The target was an ACT domain-containing protein from Fusobacterium: MTTLYIKARYTPWTLSRLMGLTSRLGILIRNISLDVEEKDSTISISFEEELSKSTHLKKQIERLVDVFEVKEA

The starting antibody Fv, with its heavy chain (HC) and light chain (LC) each numbered sequentially, was: VH: QVQLVQSGAEVKKPGASVKVSCKASGYNFTDGSIHWVRQAPGQRLEWMGWIDPDKGYTRYSQKFQDRVTITRDTSTTTAYMELSSLRSEDTAVYYCALTDYERRIDALAIWGQGTMVTVSS VL: DIVMTQSPDSLAVSLGERATINCKSSQSLDDNIFGNNYLAWYQQKPGQPPNLLIYWASSRLSGVPDRFSGSGSGTDFTLTISSLQAEDVAVYYCHQLYSLPLTFGGGTKVEIK

Predicted structure:
């Protein structure tokens, strides 16, 4: 089980871009949550994948336009 | 009447730094990201980085990450881009541009007039 | 980095005729859920900043003449000017807003034939 904590700008499209990325990589999401504070959001996403795919996903999420940082739990 | 007004043209020597300002007006400054984009003569547009003015979060193109610093001052509604260790290939027009999520435009909807930076010995 | 490739590099079109500009991305710009495509089109005239025309591949910004239209999805996008006017002489750029760095196409110069 890998959990990523994503800090991002809260926009109508932040989650959409993330979901498009996980879909293209074939990630089975086990849990996802969104917590919004003012204009910022924290997204937690949990999934099970091999380390190389998890590392690749983290790097791809970090490059999404509205994402400020990604931390692994 | 959303407007971005940039500081004037600059001539710099190699190795120097330049700091370009971008004064925003006509909207709530914290409601849109400010992007910096440059264009060398005859070249395509090149994205450098952006700032979220509300909390000051920044992201930079990896190409510029070692040399660019983007800041803002919410009291003057002004964003700044500083590029250090200038080279002749940094000669370009530097633009600031705005995304405005309240207007739901997911693109660079409003642009500053541009600031020409010339790097020559 | 997502590479944005425009074609042609330049285009000469008679007044009142259709101009078609193509843009291809090296990765899909589709969110795969809502059908949004994170691609914009800009017009730039000499000595001026770019002006936004189209966002989300096909959404025309308010105030942009309806002769400008965007289409396409995934990796293949098109800007169409249905009846070229003299004021449409410019360079046109596509731009992806999916992944950093936010890359632009190389531009297409449109001229009157």
């Amino acid at each position: 089980m890998t959990t990523l904590y994503i800090k991002a700008r809260y926009t109508p499209w932040t989650l959409s871009r993330l979901m498009g990325l996980t879909s293209r990589l074939g990630i089975l999401i086990r849990n996802i949550s969104l917590d919004v504070e003012e204009k910022d959001s924290t997204i937690s996403i949990s999934f099970e994948e091999e380390l190389s795919k998890s590392t690749h996903l983290k790097k791809q999420i970090e490059r999404l336009v509205d994402v400020f940082e990604v931390k692994e739990a | 009447q959303v407007q971005l007004v940039q500081s004037g043209a600059e001539v710099k020597k190699p190795g120097a730094s330049v700091k370009v300002s971008c004064k925003a007006s006509g909207y709530n400054f914290t409601d849109g990201s400010i992007h910096w984009v440059r264009q060398a003569p005859g070249q395509r547009l090149e994205w450098m980085g952006w700032i979220d003015p509300d909390k000051g979060y920044t992201r930079y193109s990896q190409k510029f990450q070692d040399r660019v610093t983007i800041t803002r001052d919410t009291s003057t509604t002004t964003a700044y881009m500083e590029l250090s260790s200038l080279r002749s290939e940094d000669t370009a027009v530097y633009y600031c541009a705005l995304t405005d999520y309240e207007r739901r435009i997911d693109a660079l909807a409003i642009w500053g007039q541009g600031t020409m930076v010339t790097v020559s010995s | 980095d997502i590479v944005m490739t425009q074609s042609p590099d330049s285009l000469a079109v008679s007044l009142g005729e259709r101009a078609t500009i193509n843009c291809k991305s090296s990765q899909s710009l589709d969110d795969n859920i809502f059908g949004n495509n994170y691609l914009a089109w800009y017009q730039q005239k000499p000595g001026q900043p770019p002006n936004l025309l189209i966002y989300w591949a096909s959404s025309r910004l308010s105030g942009v003449p309806d002769r400008f239209s965007g289409s396409g999805s995934g990796t293949d996008f098109t800007l169409t000017i249905s009846s070229l006017q003299a004021e449409d002489v410019a360079v046109y750029y596509c731009h992806q807003l999916y992944s950093l760095p936010l890359t632009f196409g190389g531009g297409t110069k449109v001229e009157i034939k």

Nothing was measured experimentally; all structures and effects on binding were computed predictions.

The first design combined HC D52L, HC R104E, HC D106N and LC L100V, and was expected to be a weaker binder than the starting antibody, which remained the reference. Originally, HC D52 and HC D106 formed salt bridges with target R9 and R17, respectively, HC R104 lay against target W13, and LC L100 against target R63 and V65. The variant could not be placed reliably, but removing two acidic partners of target arginines was a plausible cost.

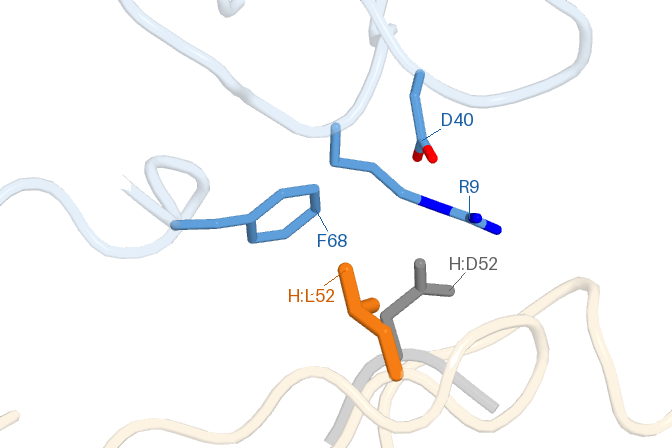
HC D52L is shown with the old side chain in gray, the new one in orange, and target R9, D40 and F68 in blue. The close-ups each come from a single predicted structure, whose polar contacts are dashed; the text counts only contacts that most of the models share.

With HC D52N, HC K55G, HC Y101N and LC L100V, the antibody was expected to be a far weaker binder. These substitutions removed the charges behind two salt bridges, HC D52 to target R9 and HC K55 to target D40, along with the HC Y101 ring that rested on target T11. No dependable model of the complex emerged to show which loss mattered.

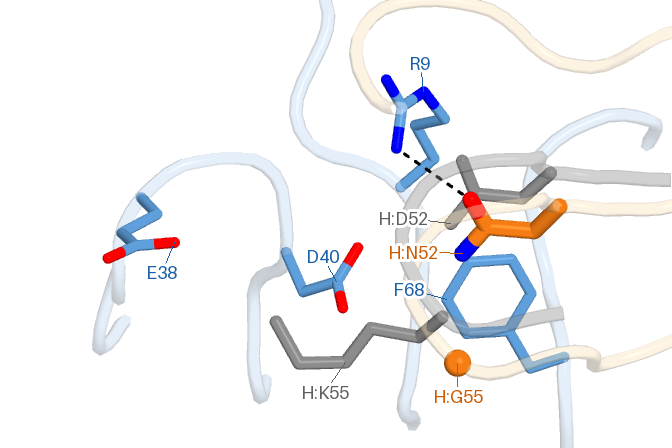
HC D52N and HC K55G are shown with target R9, E38, D40 and F68.

HC D54Y, HC K55G, HC T99R and LC L100V together gave what was expected to be a far stronger binder. HC D54 had sat near the like charge of target E38, whereas tyrosine hydrogen-bonded to that glutamate and packed along target E38, K39 and D40. HC T99 had made no stable contact, but the longer arginine formed a salt bridge with target D66 and reached target W13 and V65, despite approaching the positive target R17. HC G55 gave up the bridge to target D40, and LC V100 kept the backbone bonds to target R63 while losing contact with target V65. No substitution could be credited individually, and all four entered the new reference.

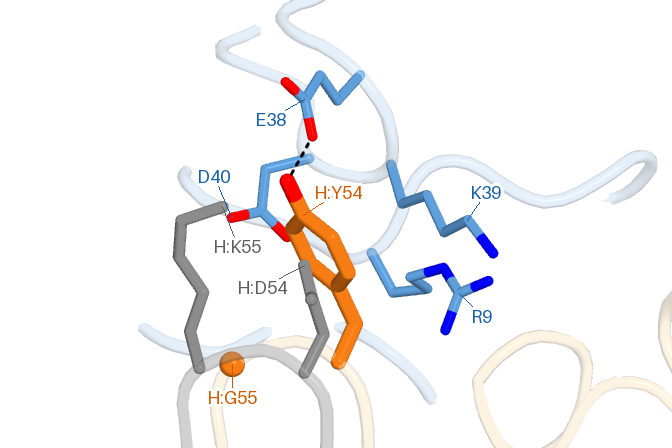
HC D54Y and HC K55G appear beside target R9, E38, K39 and D40.

The next design carried HC Y54D, HC D106N, LC S59N and LC L61A; it was expected to be a much weaker binder and was set aside. Its position on the target was uncertain. In the reference, neither LC residue had a steady contact, while HC Y54 hydrogen-bonded to target E38 and HC D106 paired with target R17. The HC substitutions were therefore the likelier causes, since asparagine, for one, cannot preserve a salt bridge.

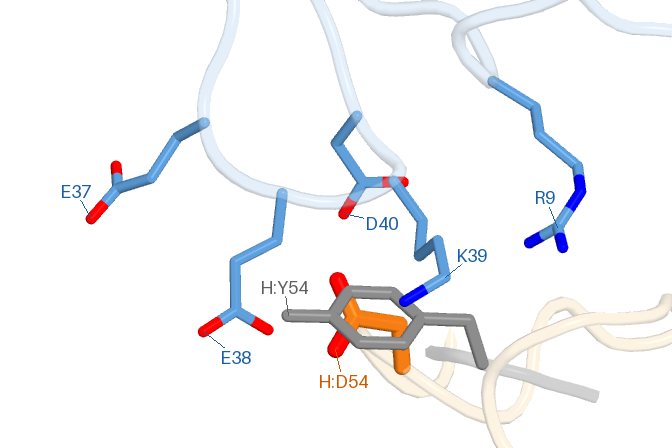
HC Y54D is drawn with target R9 and the stretch from E37 to D40.

LC W56V alone was expected to make a stronger binder, and it was carried forward. The tryptophan had packed against target W13, whereas valine made no lasting contact with the target. Meanwhile, LC Y38 gained packing on target W13, and LC S99 on target R63. Removing a bulky ring may have let neighboring residues settle more favorably, so giving up a contact was not necessarily a loss overall.

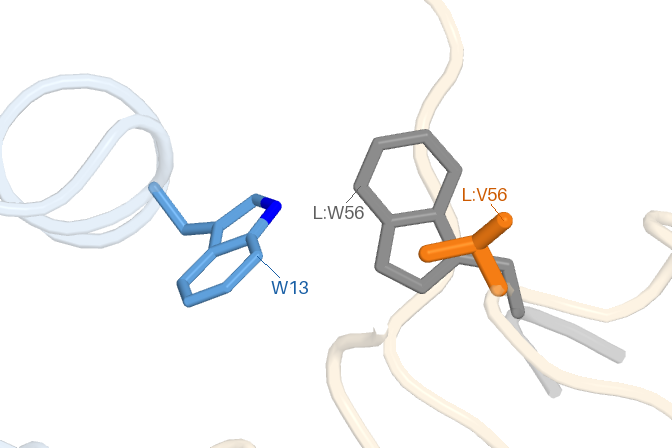
LC W56V is shown next to target W13.

A weaker binder was expected from HC R59I, which was not kept. The arginine had donated a hydrogen bond to the backbone of target V67, while isoleucine only grazed target V67 and F68. An exposed backbone carbonyl suits a long polar side chain, and the shorter hydrocarbon probably offered too little packing to make up for that bond.

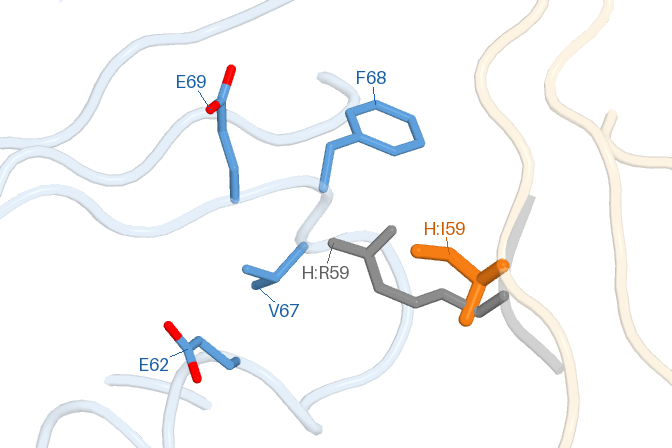
HC R59I appears with target E62, V67, F68 and E69.

The reversion HC Y54D, made on its own, was expected to leave binding about the same, and the reference kept its tyrosine. Aspartate lost the hydrogen bond to target E38 and the packing along target E38 to D40, and it sat near the like charge of target D40. The contacts did not explain this tolerance. The result suggested that other substitutions accounted for most of the earlier gain and loss that had involved this position.

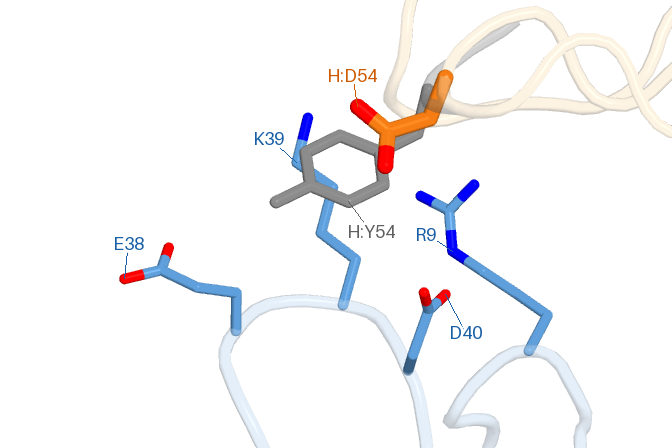
HC Y54D is shown among target R9, E38, K39 and D40.

Combining HC Y54R, HC D106E, LC Y98F and LC S99A produced a design expected to be a weaker binder. HC R54 paired with target E38 but approached the positive target R9. HC E106 kept the bridge to target R17 but came near the negative target D66, which lost its hydrogen bond from HC Y101. Lacking the hydroxyl, LC F98 lost hydrogen bonds to target R24 and the backbones of target R17 and L21, while LC A99 still touched target R63. Lost bonds and charge repulsion could both have contributed, and the reference stood.

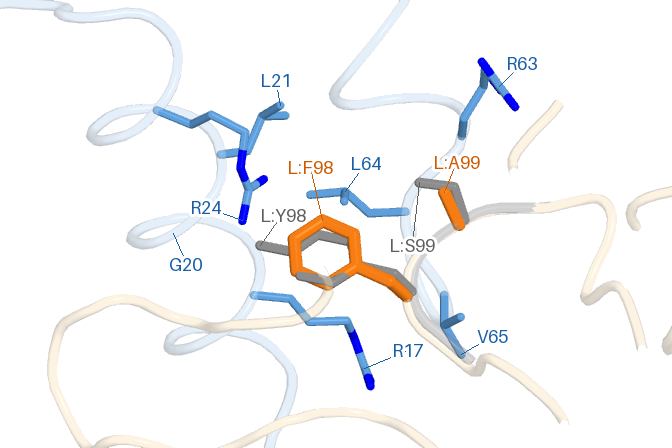
LC Y98F and LC S99A are drawn with target residues including R17, L21, R24 and R63.

A design bearing HC Y54D, HC Y57N, HC R99T and LC Y38R was expected to be a far weaker binder. It yielded no trustworthy pose, leaving only the old contacts as a guide. HC Y57 had covered target F68, HC R99 had paired with target D66, and LC Y38 had packed against target W13 and R17. Losing these interactions, and perhaps placing an arginine beside target R17, seemed more consequential than the previously tolerated HC Y54D.

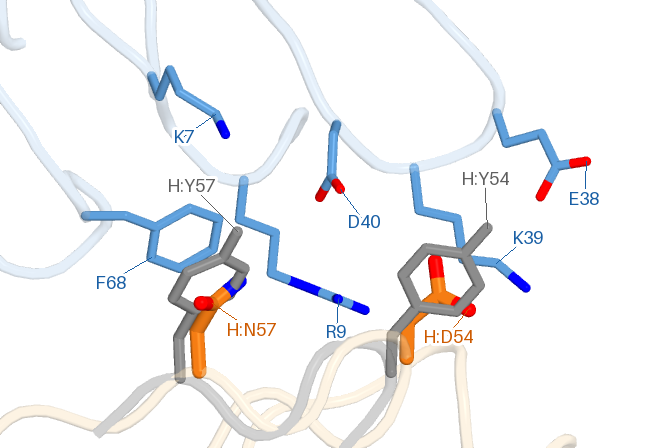
HC Y54D and HC Y57N appear with target K7, R9, E38, K39, D40 and F68.

For HC D31E, HC D52K, LC Q27I and LC D30I, the expectation was a much weaker binder, with no reliable placement on the target. Both HC aspartates had formed salt bridges with target R9, and HC D31 also with target K39, so lysine at HC 52 may have turned attraction into repulsion. LC Q27 had only brushed target Q60, and LC D30 had made a backbone hydrogen bond to target R24.

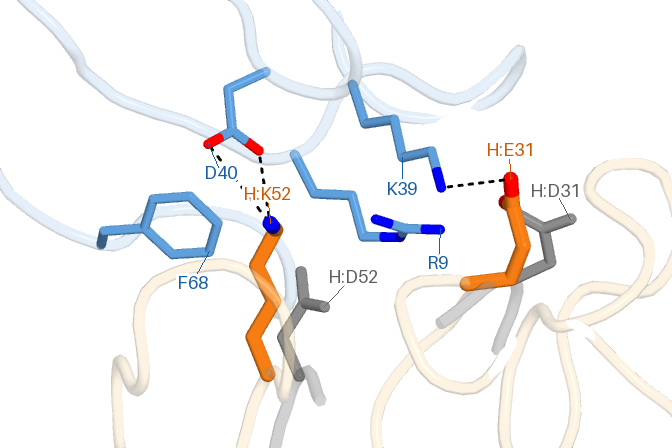
HC D52K and HC D31E are shown with target R9, K39, D40 and F68.

The single substitution LC S99Y was expected to give a stronger binder and became part of the reference. Serine had simply rested against target R63. Tyrosine kept that contact, extended the packing to target L64 and hydrogen-bonded to target R24, although neighboring LC Y98 lost its bond to the backbone of target L21. The site apparently rewarded a ring that could cover more surface while carrying a hydroxyl to a polar partner.

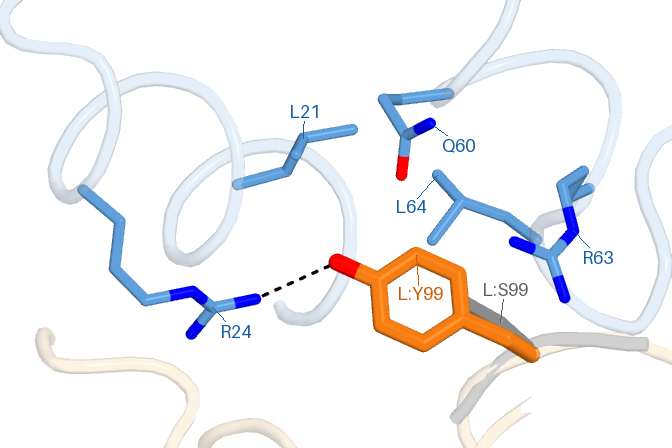
LC S99Y is drawn among target L21, R24, Q60, R63 and L64.

HC Y101E, LC I33E, LC Y99Q and LC V100L came next, in a design that was expected to be a weaker binder and was dropped. HC E101 gained a salt bridge with target R9, but replaced a hydrogen bond to target D66 with a like-charge encounter. LC E33 exchanged packing on target M19 for a hydrogen bond to target S23. LC Q99 lost the contacts with target R24 and L64, while LC L100 regained target V65. The new interactions seemingly did not repay those surrendered.

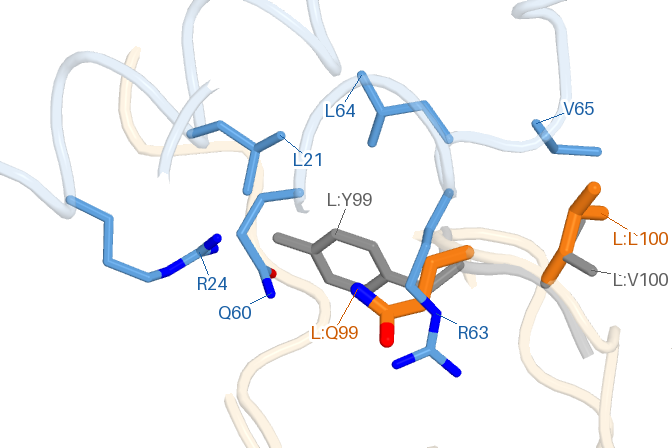
LC Y99Q and LC V100L appear with target residues including R24, R63, L64 and V65.

With HC E102Y, the antibody was expected to be neither a clearly stronger nor a clearly weaker binder, so the glutamate stayed. Neither side chain engaged the target consistently, although adjacent HC Y101 gained packing on target D66. An aromatic ring presumably added little where it had no surface to rest on.

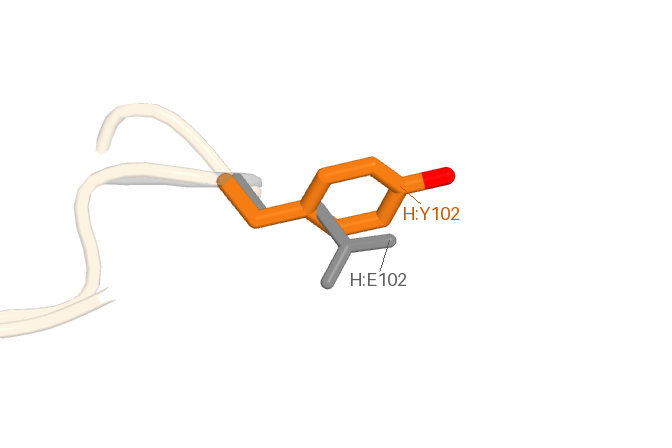
HC E102Y is shown with no target residue close enough to be drawn.

HC D52L, now tested alone, was expected to yield a weaker binder and was not adopted. Leucine preserved the packing on target R9 and F68 and removed a negative charge near target D40, but could not form the salt bridge with target R9. Nearby, HC W50 and HC Y54 also lost some packing. The attraction to the arginine thus appeared to be worth more than relief from the neighboring acid.

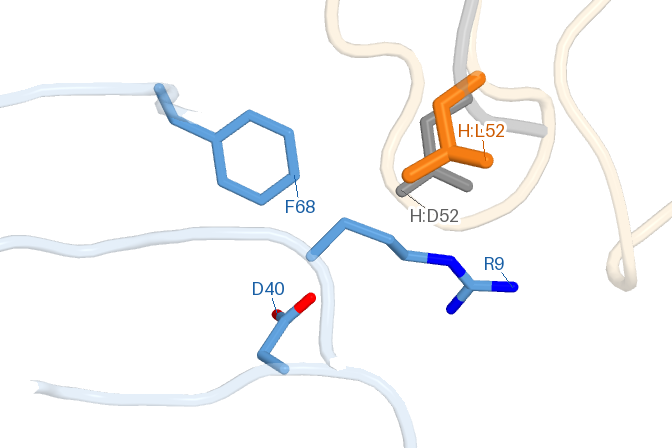
HC D52L is drawn beside target R9, D40 and F68.

The charge reversal HC R104E was expected to make a comparable binder, leaving the reference unchanged. Arginine had lain against target P12 and W13, and glutamate retained only the proline contact. Neither formed a salt bridge, which may explain why the sign of the charge mattered so little here.

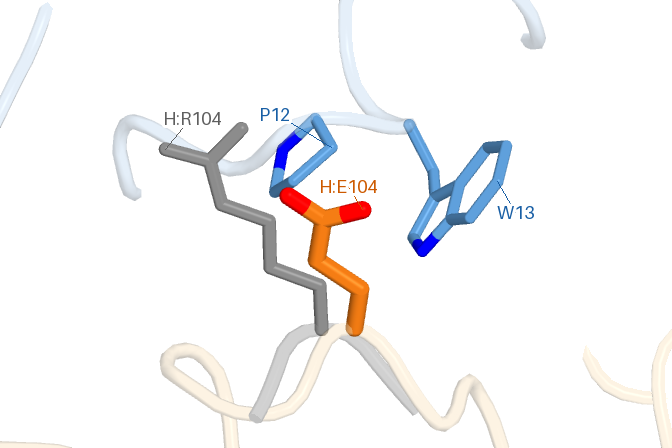
HC R104E appears next to target P12 and W13.

Together, HC G32F, HC D52N, HC D106L and LC L102V were expected to produce a far weaker binder. HC N52 hydrogen-bonded to target R9 and D40, and HC L106 still packed against target W13, but the salt bridges from these positions to target R9 and R17 were gone. The shorter LC V102 scarcely reached target V65, and HC F32, like the glycine, only skimmed target R9. Lost charge pairing and looser packing were plausible causes that this design could not separate.

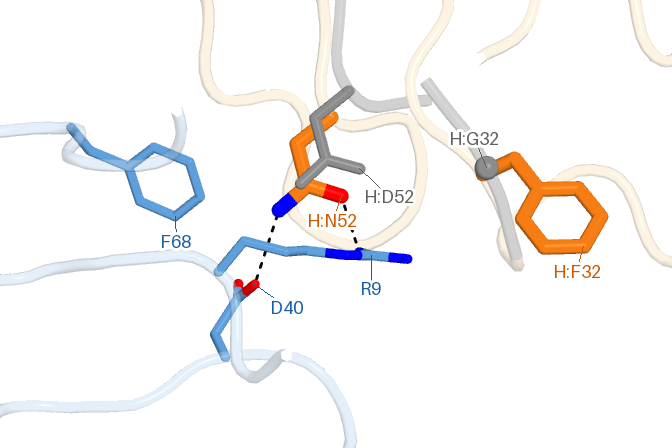
HC D52N and HC G32F are shown with target R9, D40 and F68.

The design with HC N28D, HC I105T, LC Y98I and LC V100T was expected to be a much weaker binder than the reference. LC I98 kept the backbone bond to target V65, but lost the tyrosine's hydrogen bonds to target R17 and R24 and its packing on target L64. HC D28 gained a salt bridge with target K39, LC T100 added a bond to the backbone of target R63, and HC 105 remained marginal. The missing tyrosine was the most evident liability, though it was not tested in isolation.

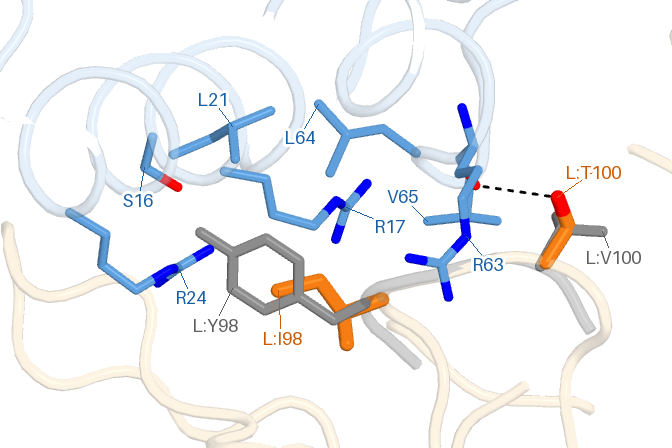
LC Y98I and LC V100T are drawn with target residues including R17, R24, R63, L64 and V65.

LC L102F by itself was expected to make a far weaker binder, and leucine was retained. Both side chains packed against target V65. Elsewhere, HC D52 lost packing on target R9 and LC S28 on target R24, while other contacts formed, including a salt bridge from HC D31 to target R9. These shifts did not readily explain so large an effect, although the bigger, rigid ring may have fitted poorly.

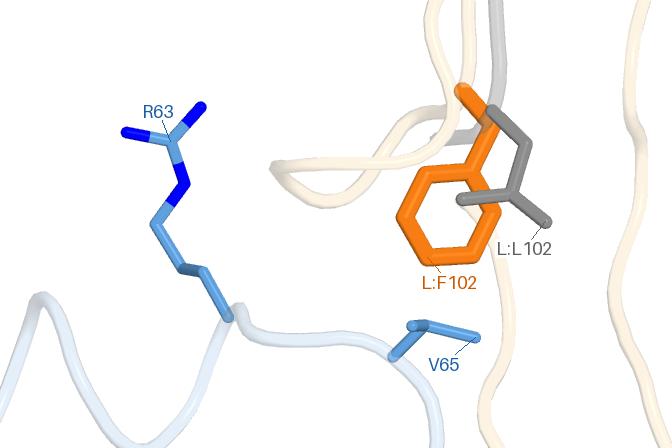
LC L102F is shown beside target R63 and V65.

The best design overall carried HC D54Y, HC K55G, HC T99R, LC W56V, LC S99Y and LC L100V. It had a confidently modelled interface and was expected to be a far stronger binder than the starting antibody.

Its sequence was: VH: QVQLVQSGAEVKKPGASVKVSCKASGYNFTDGSIHWVRQAPGQRLEWMGWIDPYGGYTRYSQKFQDRVTITRDTSTTTAYMELSSLRSEDTAVYYCALRDYERRIDALAIWGQGTMVTVSS VL: DIVMTQSPDSLAVSLGERATINCKSSQSLDDNIFGNNYLAWYQQKPGQPPNLLIYVASSRLSGVPDRFSGSGSGTDFTLTISSLQAEDVAVYYCHQLYYVPLTFGGGTKVEIK

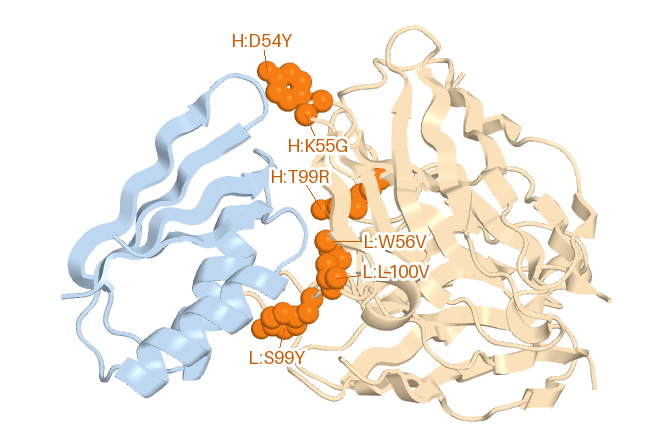
The whole final complex is shown with the target in pale blue, the binder in pale orange, and side chains that differ from the start as orange spheres.

Taken together, the predictions favored a binder that matched this target's charges locally: aspartates at HC 52 and HC 106 for target R9 and R17, an arginine at HC 99 for target D66, and a long hydrogen-bond donor at HC 59 for the backbone around target V67. Single substitutions supported the roles of HC 52 and HC 59, while the other two rested on contacts and combined changes.

They also favored tyrosines at LC 98 and LC 99, which joined packing around target R17, R63 and L64 with hydrogen bonds to target R24. Backbone bonds from LC 98 and LC 100 held target V65 and R63, and the rings of HC W50 and HC Y57 covered target F68. Modest size was preferred at LC 102, where leucine met target V65, and at LC 56, where valine fared better than tryptophan near target W13. HC 54, HC 102 and HC 104 tolerated the single substitutions tried. The predictions argued against removing the acids that faced target arginines, trading hydrogen-bonding side chains at HC 59 or LC 98 for hydrocarbons, and putting a bulky ring at LC 102.